# Designing a minibinder against a Zhenhengia winged helix-turn-helix transcriptional regulator

Target sequence: MTLAIQIFKALSDETRVTILLLLAQQNVCAKGISKRLNISEAAVSQHIKILKEAGIIIGYKQGYRVHYSVNEDTLNTLITFINDLKVSVSSVKDTSCPMRENCPKTCCHLKTQGGE

Starting binder sequence: GREERRLRRLADRALDELADAFRELLRRDPDLRKVLRRFDSAAADFRIVREIMRRRGASRRERREFREILEPLLETKEALERVFERRRRRRRRG

A model of the two together, with the target as the first chain:
């Protein structure tokens, strides 16, 4: 499973989306997240692990606690995933119109333009 | 051919919508309605891409790989919808 699919799966959970939105506004530690979401620190730790492994958030030390913030490179990771998806779509090009390179534009063009 | 070019245009548009959706989602105060609209648009385009792949005889491997992307995307959309609905209810009293 690619790292990009991990990003989508990491954000397929309401709690993890809520954590992401909180961290987009303010960097907080696990205790801060636990308090604001009213879930146990153990549950927060499990969600944080998933978000970190997907590259969505990063941890850094601030005093005696680890604080978390949104990973600013998350968009670059998605762009890489998007480029990989474009390559996968391109690999199906040999199923084009049966006329292929000699396809009459009138036939295909009329069908696509007529619906405007 | 022509269908291949349409497939590329749809995929590129869907990917641009996704990029814009995530850019919005990662802002300090994201507009979740805008994020959801972009996810909906991308999902609609990807469903068309999937149908084109099915008609032209894409391999089981290619179809499985595409489904493995589409399913997590739809699950993420559902999670965002639940967050949006919860936030909307908190703002509305009646």
């Amino acid at each position: 499973m690619t790292l990009a699919i991990q990003i989508f799966k990491a954000l397929s959970d309401e709690t993890r989306v809520t954590i992401l939105l909180l961290l987009a506004q303010q960097n907080v530690c696990a205790k801060g997240i636990s308090k604001r979401l009213n879930i146990s620190e153990a549950a927060v730790s499990q969600h944080i692990k998933i978000l970190k492994e997907a590259g969505i958030i990063i941890g850094y030390k601030q005093g005696y606690r680890v604080h978390y913030s949104v990973n600013e490179d998350t968009l670059n990771t998605l762009i890489t995933f998007i480029n990989d998806l474009k390559v996968s779509v391109s690999s199906v090009k040999d199923t084009s119109c049966p006329m292929r390179e000699n396809c009459p534009k009138t036939c295909c063009h009329l069908k696509t333009q007529g619906g405007e | 051919g022509r269908e291949e070019r349409r497939l590329r245009r749809l995929a590129d548009r869907a990917l641009d919508e996704l990029a814009d959706a995530f850019r919005e989602l990662l802002r300090r105060d994201p507009d979740l309605r805008k994020v959801l609209r972009r996810f909906d648009s991308a999902a609609a385009d990807f469903r068309i891409v999937r149908e084109i792949m099915r008609r032209r005889g894409a391999s089981r491997r290619e179809r499985r790989e595409f489904r493995e992307i589409l399913e997590p995307l739809l699950e993420t959309k559902e999670a965002l919808e639940r967050v949006f609905e919860r936030r909307r209810r908190r703002r509305r009293r009646g």

All structures and effects on binding described here are computed estimates, untested by experiment.

## Binder helices 1 and 2

What happens when A to G at position 19 and L to R at position 25 are introduced into the binder's first helix?

Result: The design scores far below the parent sequence (the best so far, which stays in place until a design beats it). Binder A19 originally grazes target L75 and I82, and binder L25 rests against target L20. The mutant has no reliable pose. Glycine may loosen the helix, and arginine may suit a nonpolar neighbor poorly, but the effects cannot be separated.

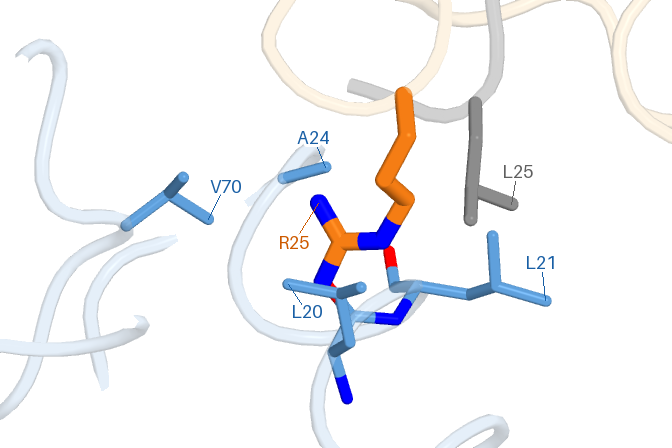
L to R at binder position 25, overlaid near target L20, L21, A24 and V70, with the old side chain gray, the new one orange and target residues blue. These views use one predicted model apiece and draw its polar contacts as dashes; some don't hold up in repeat predictions, and the text doesn't count them.

How does R to T at position 56, in helix 2, affect the binder?

Result: It is a better predicted binder and becomes the parent sequence. Neither side chain touches the target consistently, and binder L25 and L80 lose their packing against target L20 and V17, respectively. The contacts do not explain the gain.

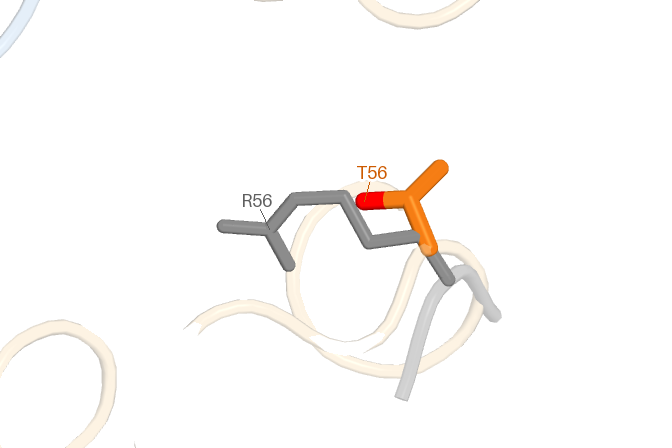
R to T at binder position 56, with no target residue close enough to draw.

What follows from R to I at position 8, in helix 1?

Result: The design ranks worse. Binder R8 sits near the similarly charged target K93, whereas isoleucine removes that charge and packs against target V89 and K93. This looks like favorable chemistry, so the contacts leave the decline unexplained.

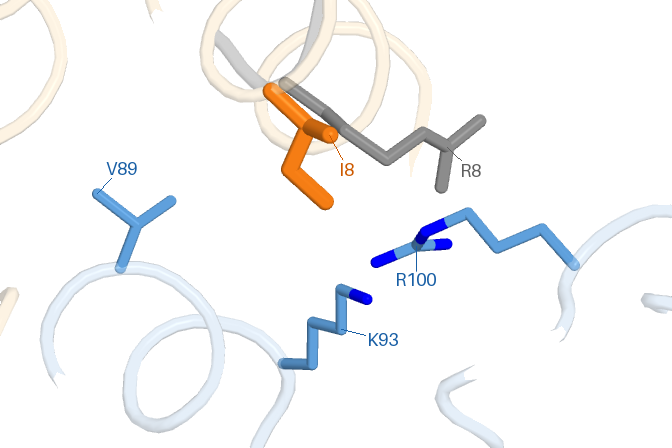
R to I at binder position 8, near target V89, K93 and R100.

How does helix 1 respond to E to V at position 4 with L to K at position 25?

Result: The pair is predicted to destabilize the complex greatly. In the parent sequence, binder E4 brushes target K93, and binder L25 brushes target L11 and L21. The mutant cannot be placed with confidence. Both designs with a positive charge at position 25 fare badly, suggesting a mismatch with the target's leucines, though each carries a second mutation.

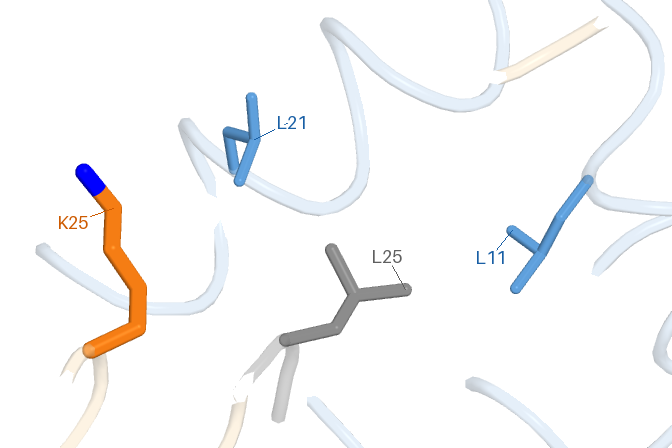
L to K at binder position 25, overlaid near target L11 and L21.

What about E to D at position 4 with R to Y at position 5?

Result: This is a poorer predicted binder. The shorter acid trades a faint contact with target K93 for one with target D94. Tyrosine grazes target H109, where arginine has no lasting partner. Binder F22 and L25 gain packing against target L11 and L20, respectively, and these contacts offer no clear reason for the drop.

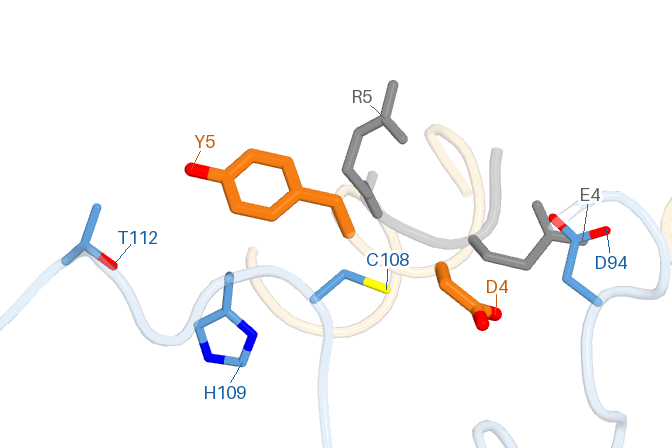
E to D at binder position 4 and R to Y at position 5, near target D94, C108, H109 and T112.

## Binder helix 3 and the target's early residues

What does A to G at position 79, in helix 3, do?

Result: The design is expected to be a weaker binder. Alanine nestles against target S12 and D13, while glycine only skims target S12 and E14. Although binder L80 regains target V17, losing the methyl group probably costs both close fit and helix stability.

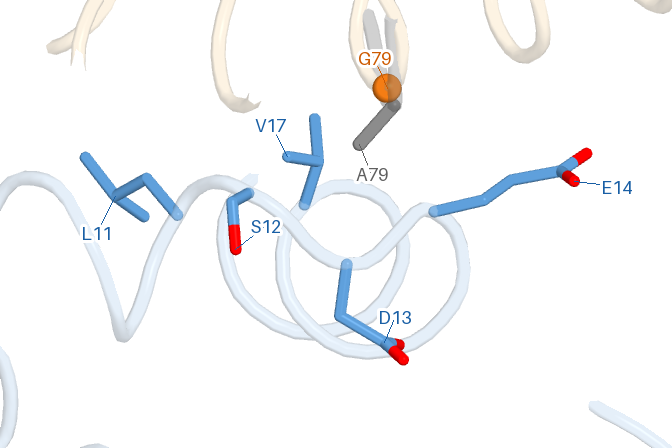
A to G at binder position 79, beside target S12, D13 and E14.

How do P to T at position 30, in a loop, and R to D at position 82, in helix 3, fare together?

Result: They rank far worse than the parent sequence. Threonine keeps proline's contact with target L21. Aspartate, like arginine, lies against target E14, but now places one negative charge beside another. Repulsion is a plausible cause despite added packing along binder helix 1, though the loop mutation may contribute.

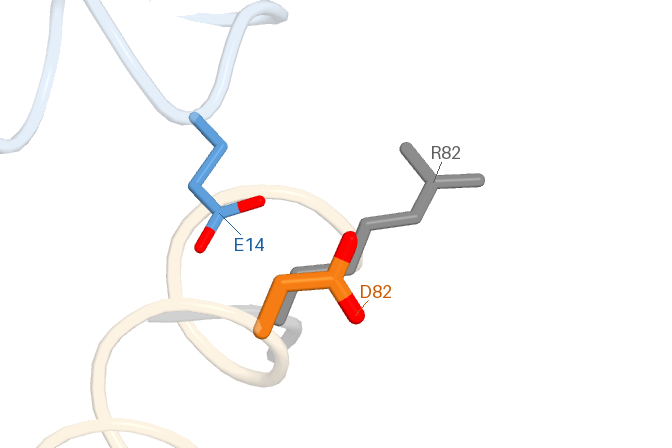
R to D at binder position 82, beside target E14.

What is the effect of V to R at position 83 with R to M at position 87?

Result: The design scores below the parent sequence. Binder V83 packs against target E14 and V17, but arginine retains only V17. Methionine gives up the light contact of binder R87 with target L21. Either loss near the end of helix 3 might outweigh the packing gained by binder L18, L25 and L80.

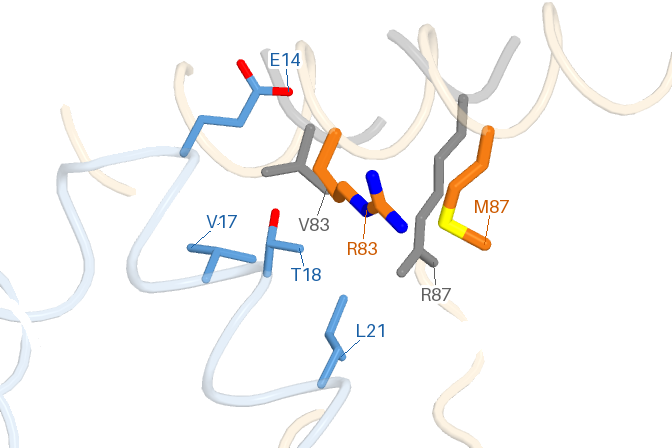
V to R at binder position 83 and R to M at position 87, near target E14, V17, T18 and L21.

What happens with P to D at position 72, earlier in helix 3?

Result: The design is a much poorer predicted binder. Proline lies against target F8 and K9. Aspartate keeps only F8 and forms no salt bridge with the lysine, while binder F22 picks up target L11. An unpaired charge against an aromatic ring is probably costly.

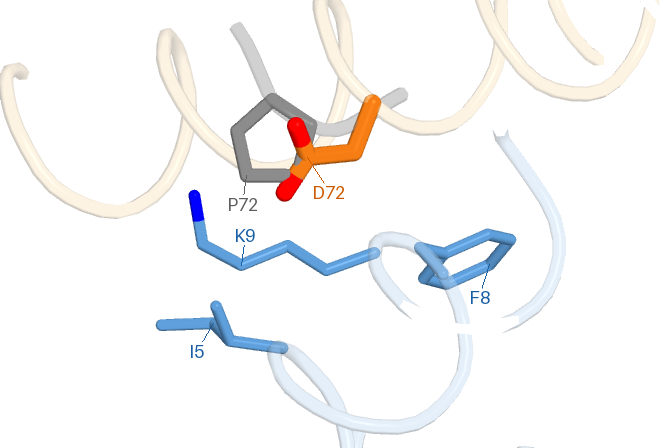
P to D at binder position 72, near target I5, F8 and K9.

How does R to K at position 5 combine with A to N at position 79?

Result: The design scores far below the parent sequence. Binder R5 has no stable target partner, and binder A79 fits against target S12 and D13. After mutation the pose is too uncertain to assign contacts. Asparagine may crowd that spot and, like glycine, favors helices less than alanine does, but its effect is not isolated.

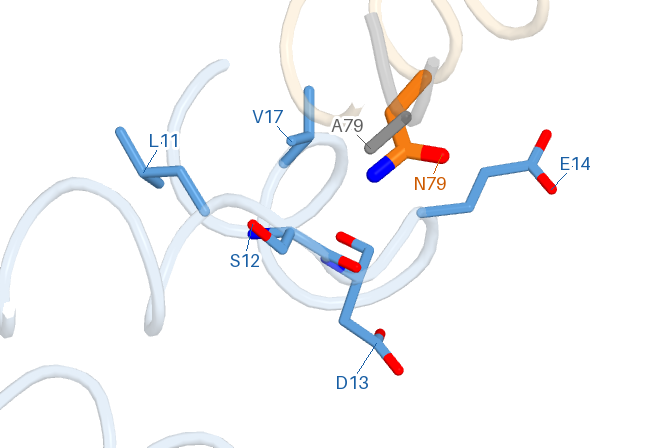
A to N at binder position 79, near target S12, D13 and E14.

## The nonpolar face and its rim

What does A to I at position 19 bring to helix 1?

Result: Predicted binding is essentially unchanged, and the parent sequence stays. Alanine touches target I82, and isoleucine reaches target I79 as well. This nonpolar patch appears to accept extra bulk without rewarding it.

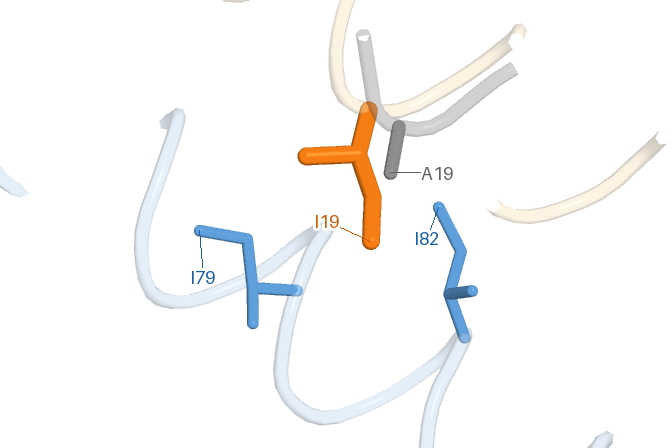
A to I at binder position 19, beside target I79 and I82.

And E to Y at position 68, in helix 3?

Result: The design ranks about level with the parent sequence and is not kept. Both side chains merely graze target I5, so the ring seems to find little new surface to cover.

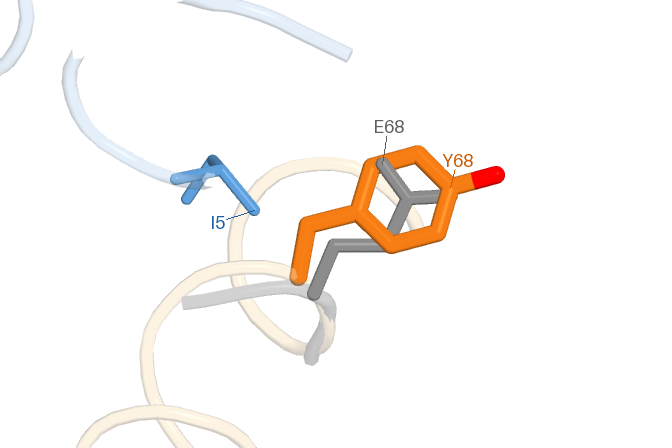
E to Y at binder position 68, near target I5.

What comes of R to S at position 8 with R to N at position 82?

Result: A weaker binder is expected. Serine removes the positive charge near target K93 and only lightly touches that residue and target V89. Asparagine still meets target E14 but lacks arginine's complementary charge, and binder L25 regains target L20. Either mutation could be responsible, though replacing binder R8 has again failed to help.

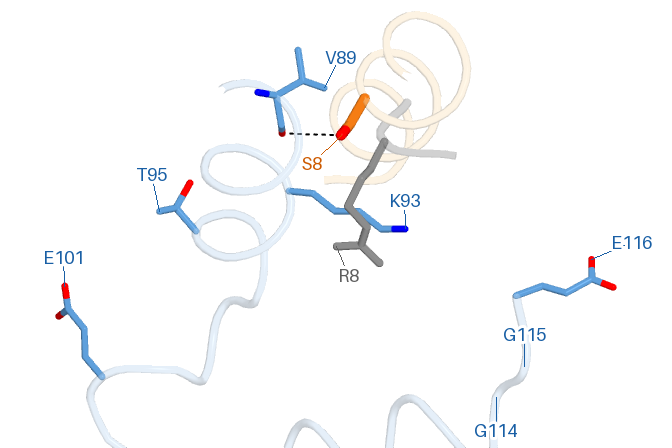
R to S at binder position 8, near target residues including V89 and K93.

How does the binder respond to A to L at position 19 with I to F at position 69?

Result: The pair is predicted to stabilize the complex and joins the parent sequence. Leucine adds target I79 to alanine's contact with target I82. In helix 3, phenylalanine keeps isoleucine's partners, target F81 and L85, and adds target F8. Binder L25 and L80 also recover their packing. Since isoleucine at position 19 makes similar contacts without benefit, the new aromatic cluster is an attractive explanation, but neither mutation is tested alone.

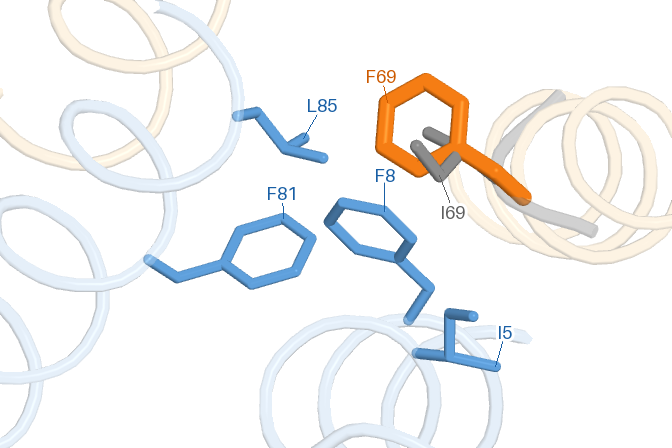
I to F at binder position 69, among target I5, F8, F81 and L85.

What does L to K at position 73 do?

Result: The design ranks far worse. Both side chains pack against target F8, but lysine brings a charge to this nonpolar site, which probably makes burial expensive. Elsewhere, binder D12 loses a salt bridge with target K86, while binder E75 gains contact with target S12.

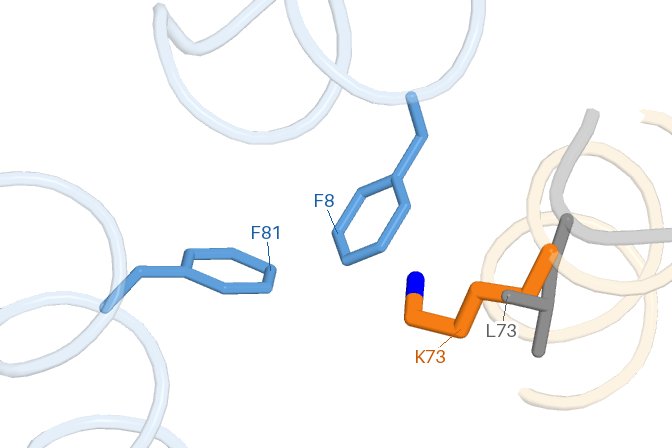
L to K at binder position 73, near target F8 and F81.

What follows from L to F at position 26, late in helix 1, with D to N at position 29, in the next loop?

Result: The design is expected to be a stronger binder and becomes the parent sequence. Phenylalanine keeps leucine's contacts with target L20, T74 and L75 and extends to target V70 and L78. Asparagine loses aspartate's hydrogen bond to target Q25, barely reaching it, but binder R28 gains a backbone hydrogen bond to that residue. The binder shifts, bringing its L18 onto target I82 and its F69 onto target I5, while some contacts disappear, including the salt bridge from binder R82 to target E14. Fuller nonpolar packing may explain the gain, although the credit belongs to the pair.

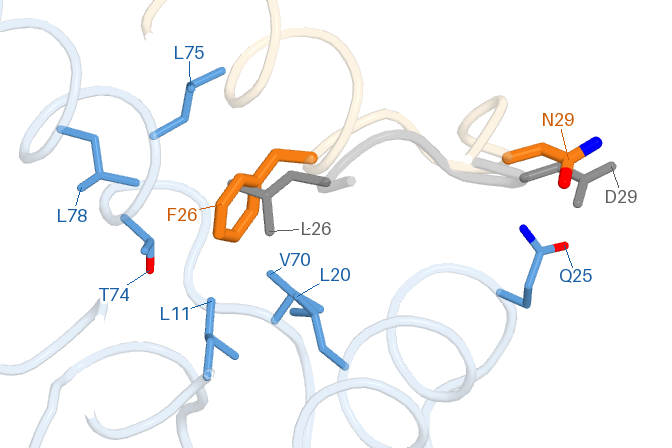
L to F at binder position 26 and D to N at position 29, near target L20, Q25, V70, T74, L75 and L78.

How do P to A at position 72 and T to A at position 76 affect helix 3?

Result: The design scores above the parent sequence and replaces it. Proline at this stage packs only against target K9, while binder A72 also meets target F8. Threonine's hydrogen bond to the backbone of target F8 disappears, but binder A76 keeps target L11, packs against F8 and forms a backbone hydrogen bond with target S12. The pose moves again: binder R8 hydrogen-bonds to target S90, and packing around target L85 and V89 is rearranged. The two alanines may together give a more regular, closer-fitting helix.

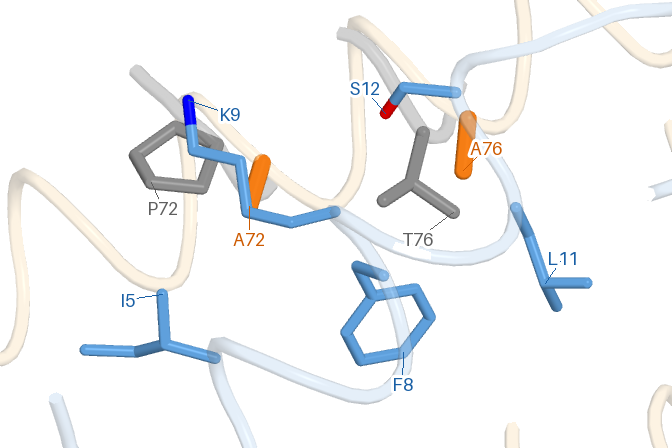
P to A at binder position 72 and T to A at position 76, near target F8, K9, L11 and S12.

What about E to H at position 68 with A to Q at position 72?

Result: The predicted stability of the complex hardly changes, so neither mutation is kept. Histidine packs against target I5, which glutamate only skims. Glutamine retains alanine's contacts with target F8 and K9 and also reaches I5. Covering more of I5 in this way seems to add little.

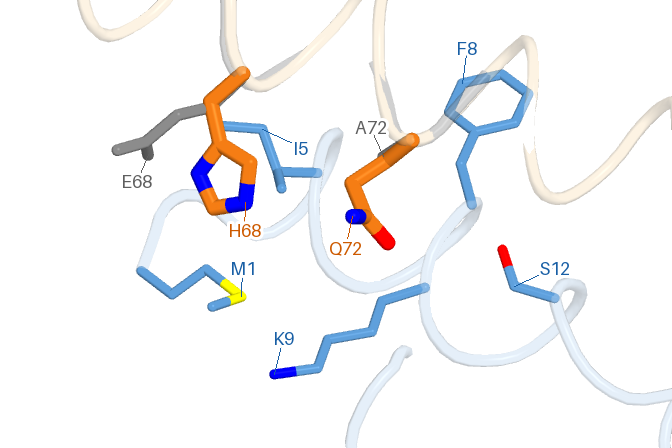
E to H at binder position 68 and A to Q at position 72, near target I5, F8 and K9.

## The whole interface

The best design ranks far better than the start and has a confidently modeled interface. It carries A to L at position 19, L to F at 26, D to N at 29, R to T at 56, I to F at 69, P to A at 72 and T to A at 76.

Final binder sequence: GREERRLRRLADRALDELLDAFRELFRRNPDLRKVLRRFDSAAADFRIVREIMRRTGASRRERREFREFLEALLEAKEALERVFERRRRRRRRG

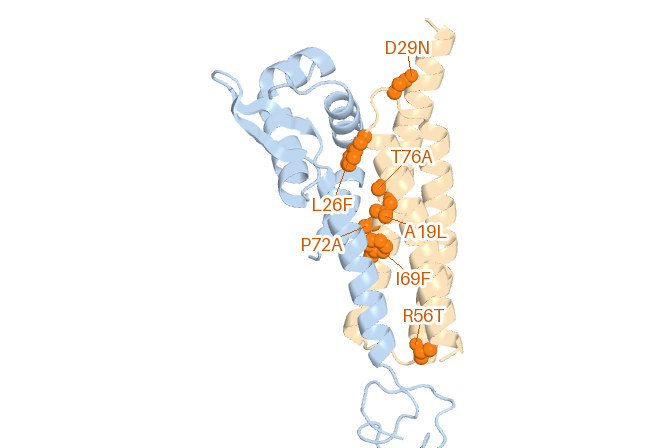
The final complex, with the target pale blue, the binder pale orange and side chains that differ from the start as orange spheres.

The predictions favor a broad nonpolar binder face. Binder L15, L19, F22 and F26 cover the target surface running from L20 and V70 through T74, L75, L78 and I79 to I82. Binder F66 and F69 meet target F81, while binder L18, F22, F39, F69 and L73 surround target F8. Both phenylalanine mutations, at positions 26 and 69, belong to improving pairs.

Where helix 3 passes target F8 through D13, the models favor alanine at binder positions 76 and 79 and a neutral residue such as alanine or glutamine at 72. Position 68 accepts varied side chains.

At the edges, the predictions favor complementary polar residues. Binder R82 and R86 pair with target E14, binder D12 with target K86, and binder E75 with target K9. Binder R8, which hydrogen-bonds to target S90, appears worth keeping, as does the unexplained T56.

The predictions argue against aspartate at binder position 72 and lysine at 73, both beside target F8, and against glycine at 79. On weaker evidence from paired mutations, they also disfavor a positive charge at 25, asparagine at 79 and an acid at 82 facing target E14.